Q: What surface of the target does the binder cover?

A: A mostly helical patch, with adjoining loops, on an anti-sigma-factor antagonist from Anaeromyxobacter. It is largely hydrophobic, with some charged side chains. The binder is a nanobody. Everything said here about structures and binding is computed, not measured.

Q: The target sequence is: MLHLRLEHRNGALVVTPLAARLDAESAVELRTLIAGQAVGRRRVVVSLEHVATMDGSALAALISILKSMDPGAELRLARASPSVRALLARTRLDALFPTFDDEAAALGG

The starting nanobody is: QVQLVESGGGLVQPGGSLRLSCVDSRSNSNYLVDNWYRQAPGKERELVAALYIDGTTKYADSVKGRFTISRDNAKNTVYLQMRDLKPEDTAVYYCNLIDISDVDESPWGQGTQVTVSS

Here is the predicted structure of the unmutated complex.
Amino acid sequence: MLHLRLEHRNGALVVTPLAARLDAESAVELRTLIAGQAVGRRRVVVSLEHVATMDGSALAALISILKSMDPGAELRLARASPSVRALLARTRLDALFPTFDDEAAALGG
Amino acid sequence: QVQLVESGGGLVQPGGSLRLSCVDSRSNSNYLVDNWYRQAPGKERELVAALYIDGTTKYADSVKGRFTISRDNAKNTVYLQMRDLKPEDTAVYYCNLIDISDVDESPWGQGTQVTVSS
């Protein structure tokens, strides 16, 4: 069971997964728990503060969430570890998800 | 032998067209992202095009409007259609297909040479 912290700030949704690993099972839960919450939002921030690793299913879930959002809406990432940043670069997902050092930066601009 | 085989390169005149193919002999069909890269002599390898699992495409600015990435799932083949080729497109082109089940492994093939003679 994936635990998430959800916060509503300045019209944006901030989602913080509390698991160290996001994998196939957590990807299903992540998509299920936040896809409806993301509808109509111009900005969703996913904080990866607690996340040490992600696999392809978790990455596909993020793509699916972004695709469900209105055109022009953004899914932004915050606090990605060096290993997760390397994964995002290797898969070119850093081109789909702007990545920031912290939630405040991701909520700005 | 490498699991990814690029083909379709060759010598072409400026303004010409080529279609590159990338076949994954493993016959896996669950890719998070299909990439084409190129590397010109003395330059770093650069991303040319990406096709994501949801159908989203991204292109380098230098090739937008001229190159098109696509996939034929029945043939497990990724294509790069190149039109209006220019001398600066001369490079070895590589595909790189990221398997959703193993995103940490990203093998490179041998590449295919594209030469645009001026």

How are the trials compared?

A: Each mutates the incumbent, the best nanobody so far, and is judged against it. Numbering runs sequentially along each chain, without an antibody scheme. In each contact, the binder's residue is named first.

Q: Trial 1 makes Y52H, I100R and V103L. CDR2's Y52 lies against the target's R92, L93 and L96, hydrogen-bonding to R92's backbone. In CDR3, I100 touches G56, S57 and A60, with a backbone bond to G56, while V103 touches L87 and bonds through its backbone to R90. Does predicted binding match, exceed or fall short of the incumbent's?

A: It falls far short, with no reliable placement on the target. Removing hydrophobic surface at 52 and 100 may be costly, but the mutations cannot be separated.

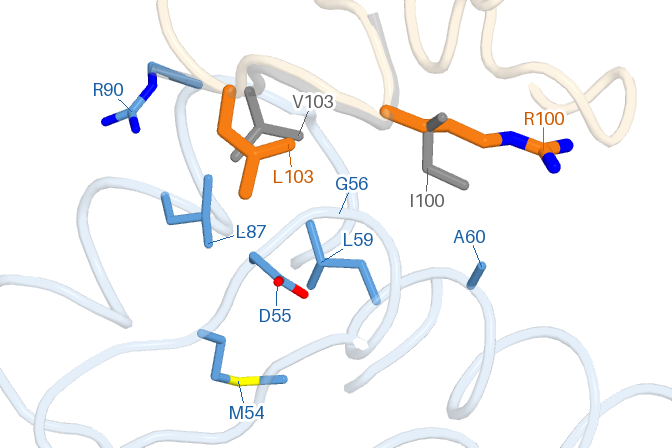
V103L and I100R near the target's G56, A60 and L87, with old side chains gray, new ones orange and target residues blue. In every panel, a dashed line is a polar contact in that particular model; the text goes by what most predictions agree on, which may be fewer bonds.

Q: Trial 2 makes L32V, Y52D and D104Q. CDR1's L32 rests on the target's L59, A60 and T91, Y52 covers L93 and L96, and CDR3's D104 forms a salt bridge with R90. Is recognition compromised?

A: Yes, severely, in the prediction. No dependable pose emerges. Shrinking two nonpolar contacts while removing a charge pair plausibly leaves too little grip.

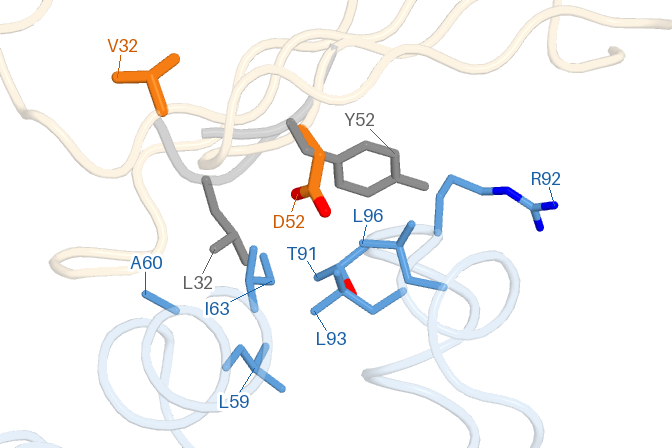
Y52D and L32V, laid onto the earlier pose, near the target's L59, L93 and L96.

Q: Trial 3 pairs I100F, by the target's G56, S57 and A60, with V103L, by L87. Would the nanobody hold on more firmly?

A: No, far less firmly, by prediction. Its position becomes uncertain. Both side chains grow, but the contacts don't establish a cause.

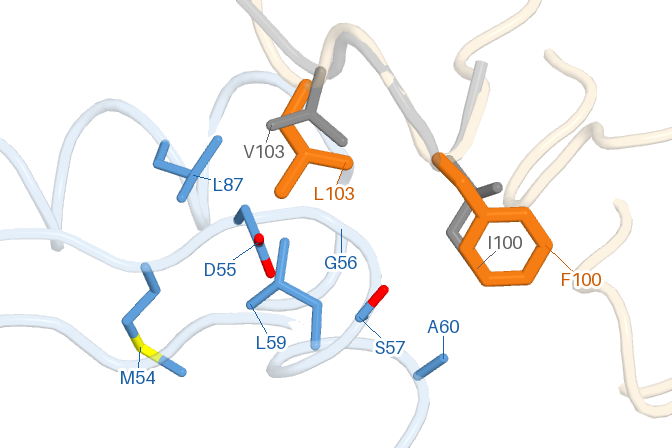
I100F and V103L, laid onto the earlier pose, near the target's G56, A60 and L87.

Q: Trial 4 makes V33T and D54E. CDR1's V33 touches the target's T91, and CDR2's D54 touches I63 and K67. Would ordering this give me a better binder?

A: Yes, a better one is predicted, and it becomes the incumbent. T33 hydrogen-bonds to the target's T91 backbone, E54 also reaches S64, and V103 now touches T91. Threonine adds a hydroxyl to valine's shape and glutamate extends the acid's reach; either could explain the gain.

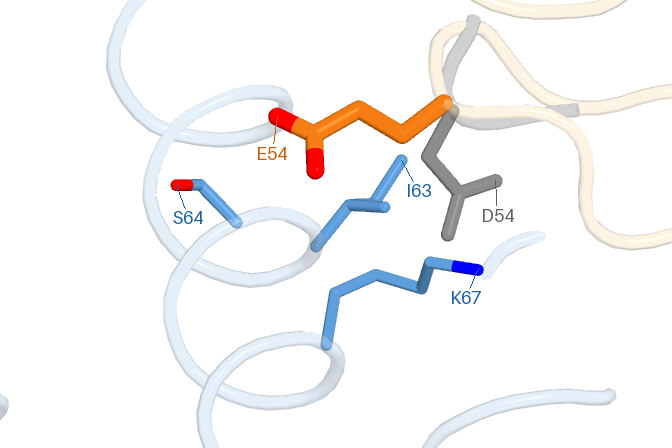
D54E beside the target's I63, S64 and K67.

Q: Trial 5 makes K58Y and I100F. CDR2's K58 leans on the target's L96, and I100 on G56. Does this make a better or a worse binder?

A: A much worse one, as modelled, without a trustworthy pose. That leaves no contacts to explain the effect of either ring.

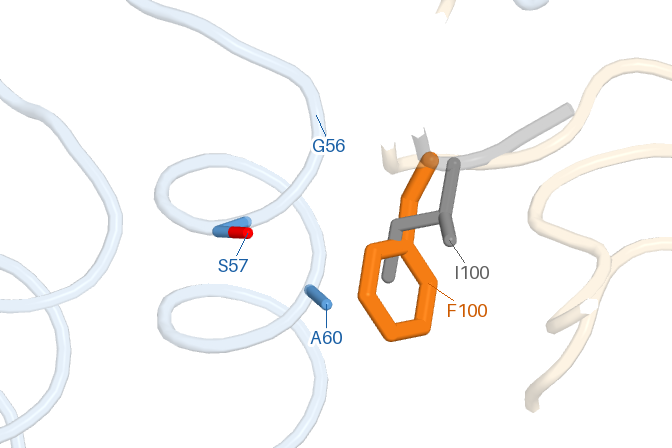
I100F near the target's G56, S57 and A60.

Q: Trial 6 makes Y52E and I53F in CDR2. Both old residues touch the target's I63, and Y52 also covers R92, L93 and L96. Is predicted binding better?

A: No, far worse, and no convincing complex forms. A carboxylate probably suits those leucines poorly, though F53 may contribute.

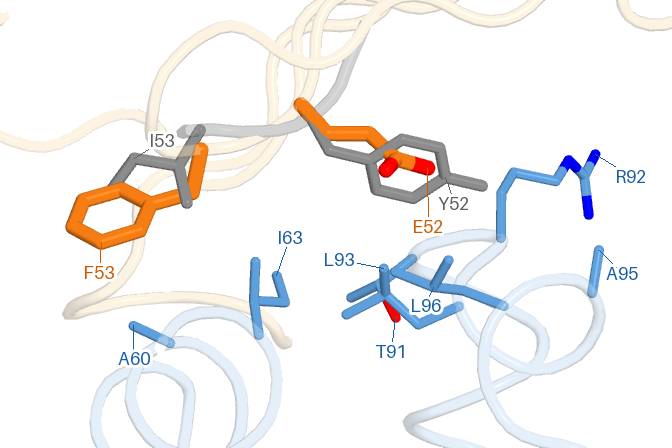
Y52E and I53F near the target's I63, L93 and L96.

Q: Trial 7 combines K58Y, by the target's L96, with V103L, by L87, T91 and R90. Does it match, exceed or fall short of the incumbent?

A: It roughly matches its predicted binding and is not kept. Y58 rests on the target's A95 instead, L103 additionally reaches D55 and G56, I53 meets A60, and T56 meets L96. More contact need not mean a better design.

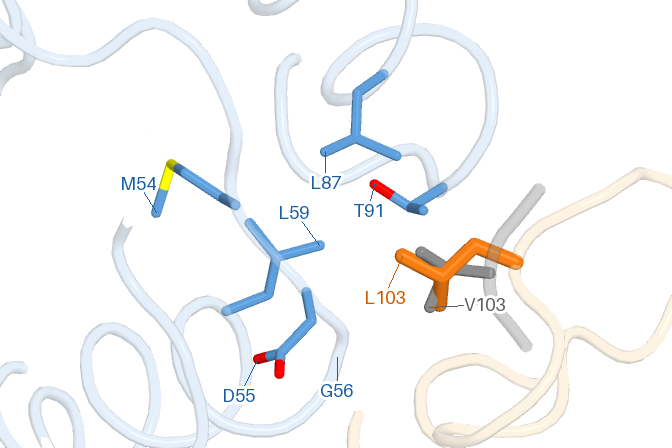
V103L among the target's D55, G56, L87 and T91.

Q: Trial 8 repeats K58Y and V103L and adds T56V. CDR2's T56 only grazes the target's K67 and L96. Is recognition compromised?

A: No, predicted recognition improves, and all three mutations join the incumbent. V56 nestles against the target's I63, K67 and L96, and E54 hydrogen-bonds to S64, although D104 loses its salt bridge. Only T56V distinguishes this from trial 7, so it earns the credit in this background. A methyl probably suits that greasy spot better than a hydroxyl.

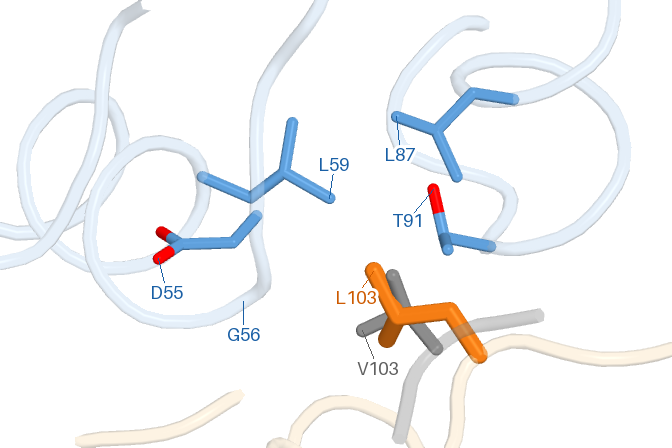
V103L beside the target's D55, G56 and L87.

Q: Trial 9 makes T33I and Y58F. T33 bonds to the target's T91 backbone, and Y58 touches A95. Would the hold be firmer?

A: No, the predicted hold is weaker. F58 still touches the target's A95, but I33 scarcely reaches T91, and L32 loses its contact there. The missing hydrogen bond is the likelier cause, though both mutations remove a hydroxyl.

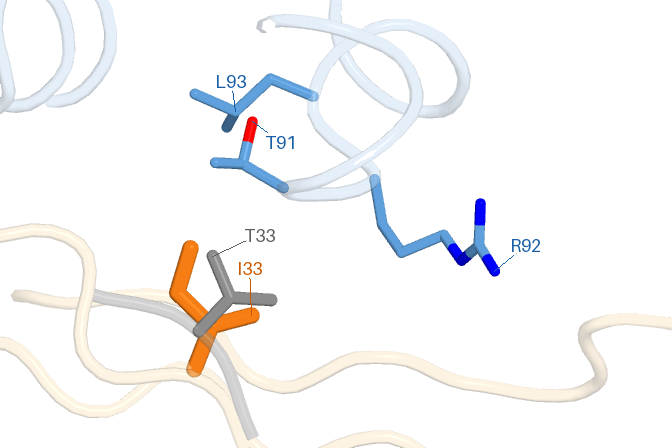
T33I near the target's T91, R92 and L93.

Q: Trial 10 makes L32I, T33Q and N35E in CDR1. L32 sits on the target's L59, A60 and T91, T33 bonds to T91, and N35 touches R92. Would this be a better binder to order?

A: No, it is predicted to be much worse, with no settled pose. Altered branching at 32 and longer side chains nearby may spoil a close fit.

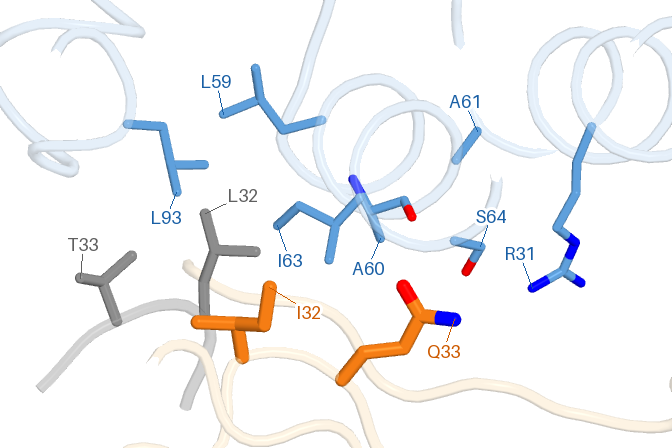
L32I and T33Q near the target's L59, A60 and I63.

Q: Trial 11 makes L32V and I98E. L32 and CDR3's I98 both touch the target's T91, and L32 also meets L59 and A60. Better binder or worse?

A: Far worse in the model, which cannot place it reliably. Valine may not reach far enough, and glutamate may bury an unpartnered charge.

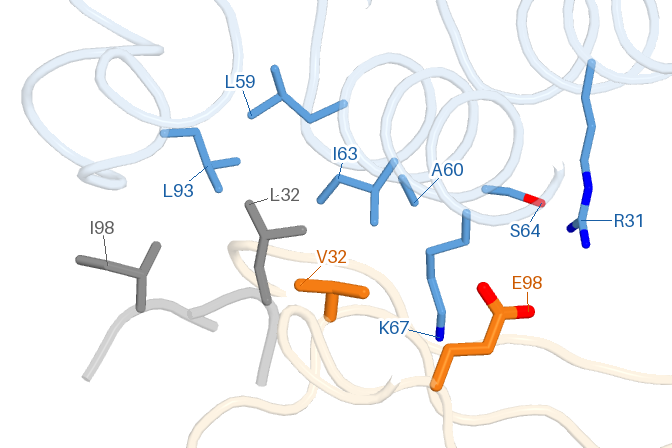
L32V and I98E near the target's L59, A60 and L93.

Q: Trial 12 makes L32E, Y58N and L103E. L32 contacts the target's L59, A60 and T91; Y58 contacts A95; and L103 contacts D55, G56, L87 and R90. Is binding better?

A: No, predicted binding is far worse, and the pose is doubtful. All three turn nonpolar contacts polar, and E103 could also be repelled by the target's D55.

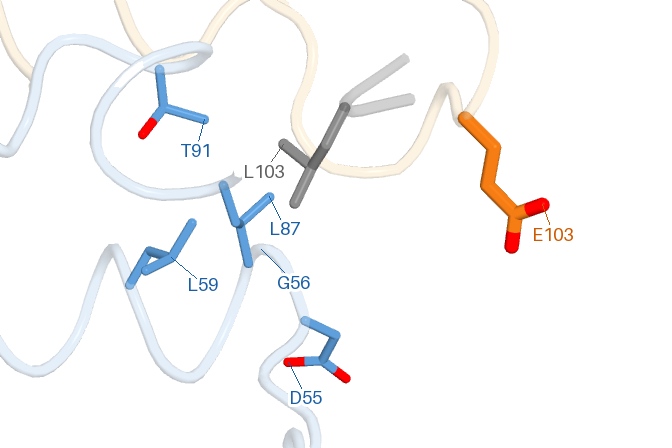
L103E, laid onto the earlier pose, near the target's D55, L59 and L87.

Q: Trial 13 makes Y52T and I100H. Y52 spans the target's I63, R92, L93 and L96, and I100 touches G56. Does it match, exceed or fall short of the incumbent?

A: Its predicted binding falls well short. H100 still touches the target's G56, but T52 keeps only I63. I53 loses A60 and I63, and E54 loses its bond to S64. Despite new contacts from T33 and E54, threonine seems too small to replace the ring.

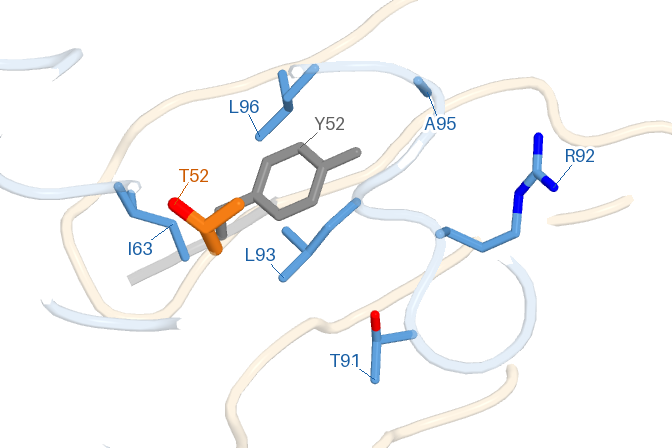
Y52T facing the target's I63, R92, L93 and L96.

Q: Trial 14 makes L32H, E54W and E105S. L32 lies on the target's L59, A60 and T91, E54 bonds to S64 and K67, and CDR3's E105 brushes R90. Is recognition compromised?

A: Yes, badly, by prediction, with no credible pose. Histidine may be too polar for its site or tryptophan too bulky, but neither is tested alone.

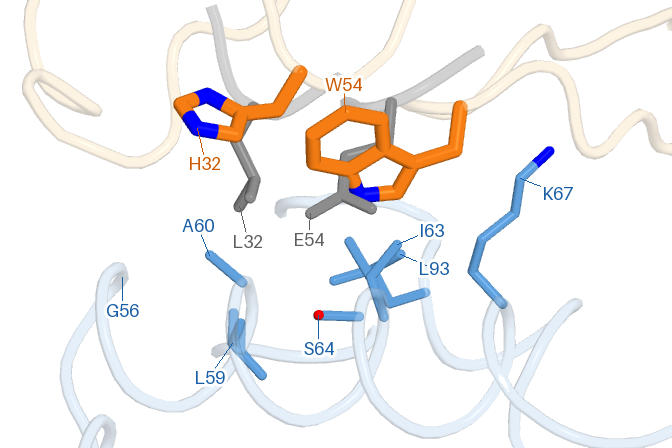
E54W and L32H near the target's L59, S64 and K67.

Q: Trial 15 makes T33V, N35D and E105Y. T33 bonds to the target's T91 backbone, N35 touches R92, and E105 skims R90. Would it hold more firmly?

A: No, much less firmly, as computed. D35 gains a salt bridge to the target's R92, and the binder's N96 bonds to it too. But V33 hardly touches T91, and Y105 finds no lasting partner. As in trial 9, losing the hydroxyl at 33 may matter.

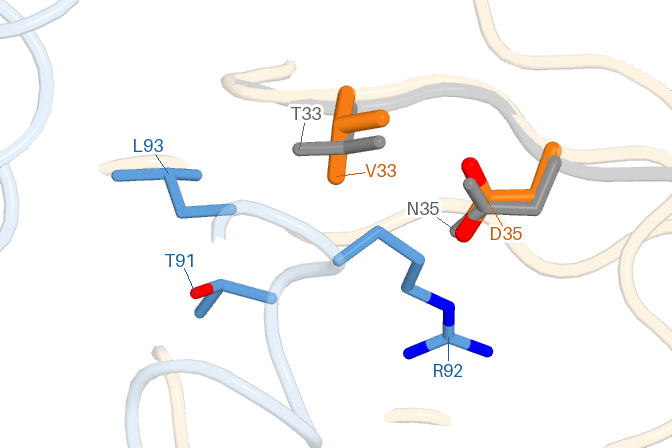
T33V and N35D beside the target's T91 and R92.

Q: Trial 16 makes I98V and E105P. I98 touches the target's T91, and E105 just brushes R90. Would ordering it get me a better binder?

A: Yes, the prediction is better, and it becomes the incumbent. V98 keeps the target's T91, P105 rests against R90, L103 reaches L59, and D104 regains its salt bridge with R90. Proline may steady CDR3, or the smaller valine may let it settle closer.

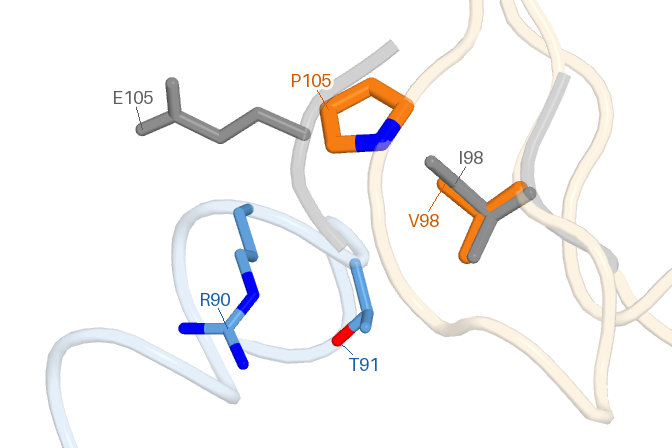
I98V and E105P beside the target's R90 and T91.

Q: Trial 17 makes Y52L and D104R. Y52 covers the target's I63, L93 and L96 and bonds to R92's backbone; D104 pairs with R90. Better binder or worse?

A: Much worse, by prediction. L52 keeps the target's I63, L93 and L96 but loses R92, while R104 has no stable contact. L32 loses A60, and T33 loses its bond to T91. Leucine lacks tyrosine's hydroxyl, and R104 probably repels the target's R90.

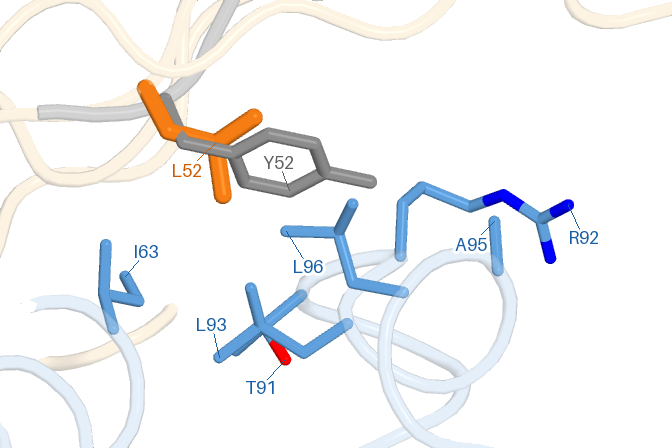
Y52L near the target's I63, R92, L93 and L96.

Q: Trial 18 makes Y31K and I100F. CDR1's Y31 has no consistent target contact, and I100 touches the target's G56. Is binding better?

A: No, predicted binding is about unchanged, and the incumbent stays. K31 is likewise unengaged. F100 touches the target's G56 and A60, while L32 loses A60, apparently an even trade. Phenylalanine fits here, so its size alone cannot explain trials 3 and 5.

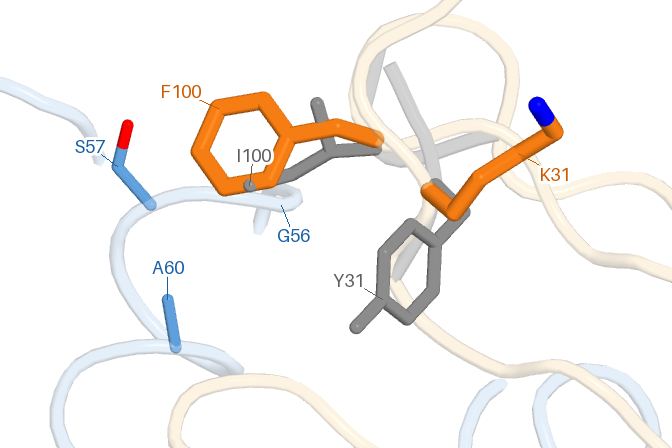
I100F and Y31K, with the target's G56, S57 and A60.

Q: Which design is best overall?

A: That of trial 16, carrying V33T, D54E, T56V, K58Y, I98V, V103L and E105P. It is predicted to bind far better than the start, with a confidently modelled interface.

Its sequence is: QVQLVESGGGLVQPGGSLRLSCVDSRSNSNYLTDNWYRQAPGKERELVAALYIEGVTYYADSVKGRFTISRDNAKNTVYLQMRDLKPEDTAVYYCNLVDISDLDPSPWGQGTQVTVSS

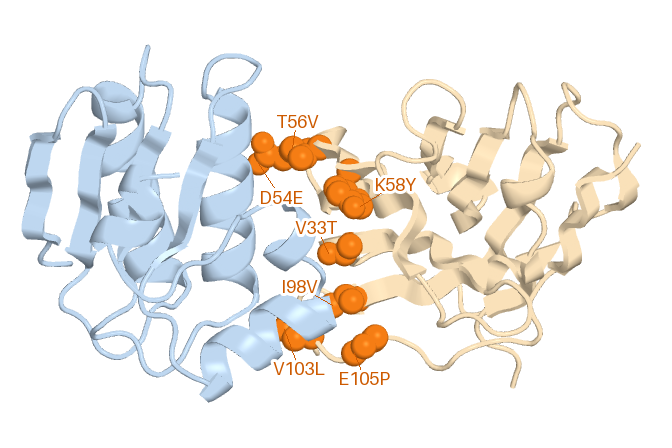
The final complex, with the target pale blue, the binder pale orange and side chains changed from the start as orange spheres.

Q: What does this target want from a binder?

A: The predictions favor nonpolar cover for its helices: binder L32 on the target's L59 and A60, Y52, I53 and V56 around I63 and L96, and L103 on L87. Y52 also bonds to R92's backbone. Every variant replacing L32 or Y52 fares far worse, though always with other mutations.

They also favor well-placed polar groups: binder T33 against the target's T91 backbone, E54 by S64 and K67, and D104 opposite R90. V98 and P105 help as a pair, while the binder's 58 and 100 allow some variation.

Avoid charges on the hydrophobic patch, a positive residue facing the target's R90, and giving up the hydroxyl at binder position 33. Valine at the binder's 56 is the only gain traced to a single mutation.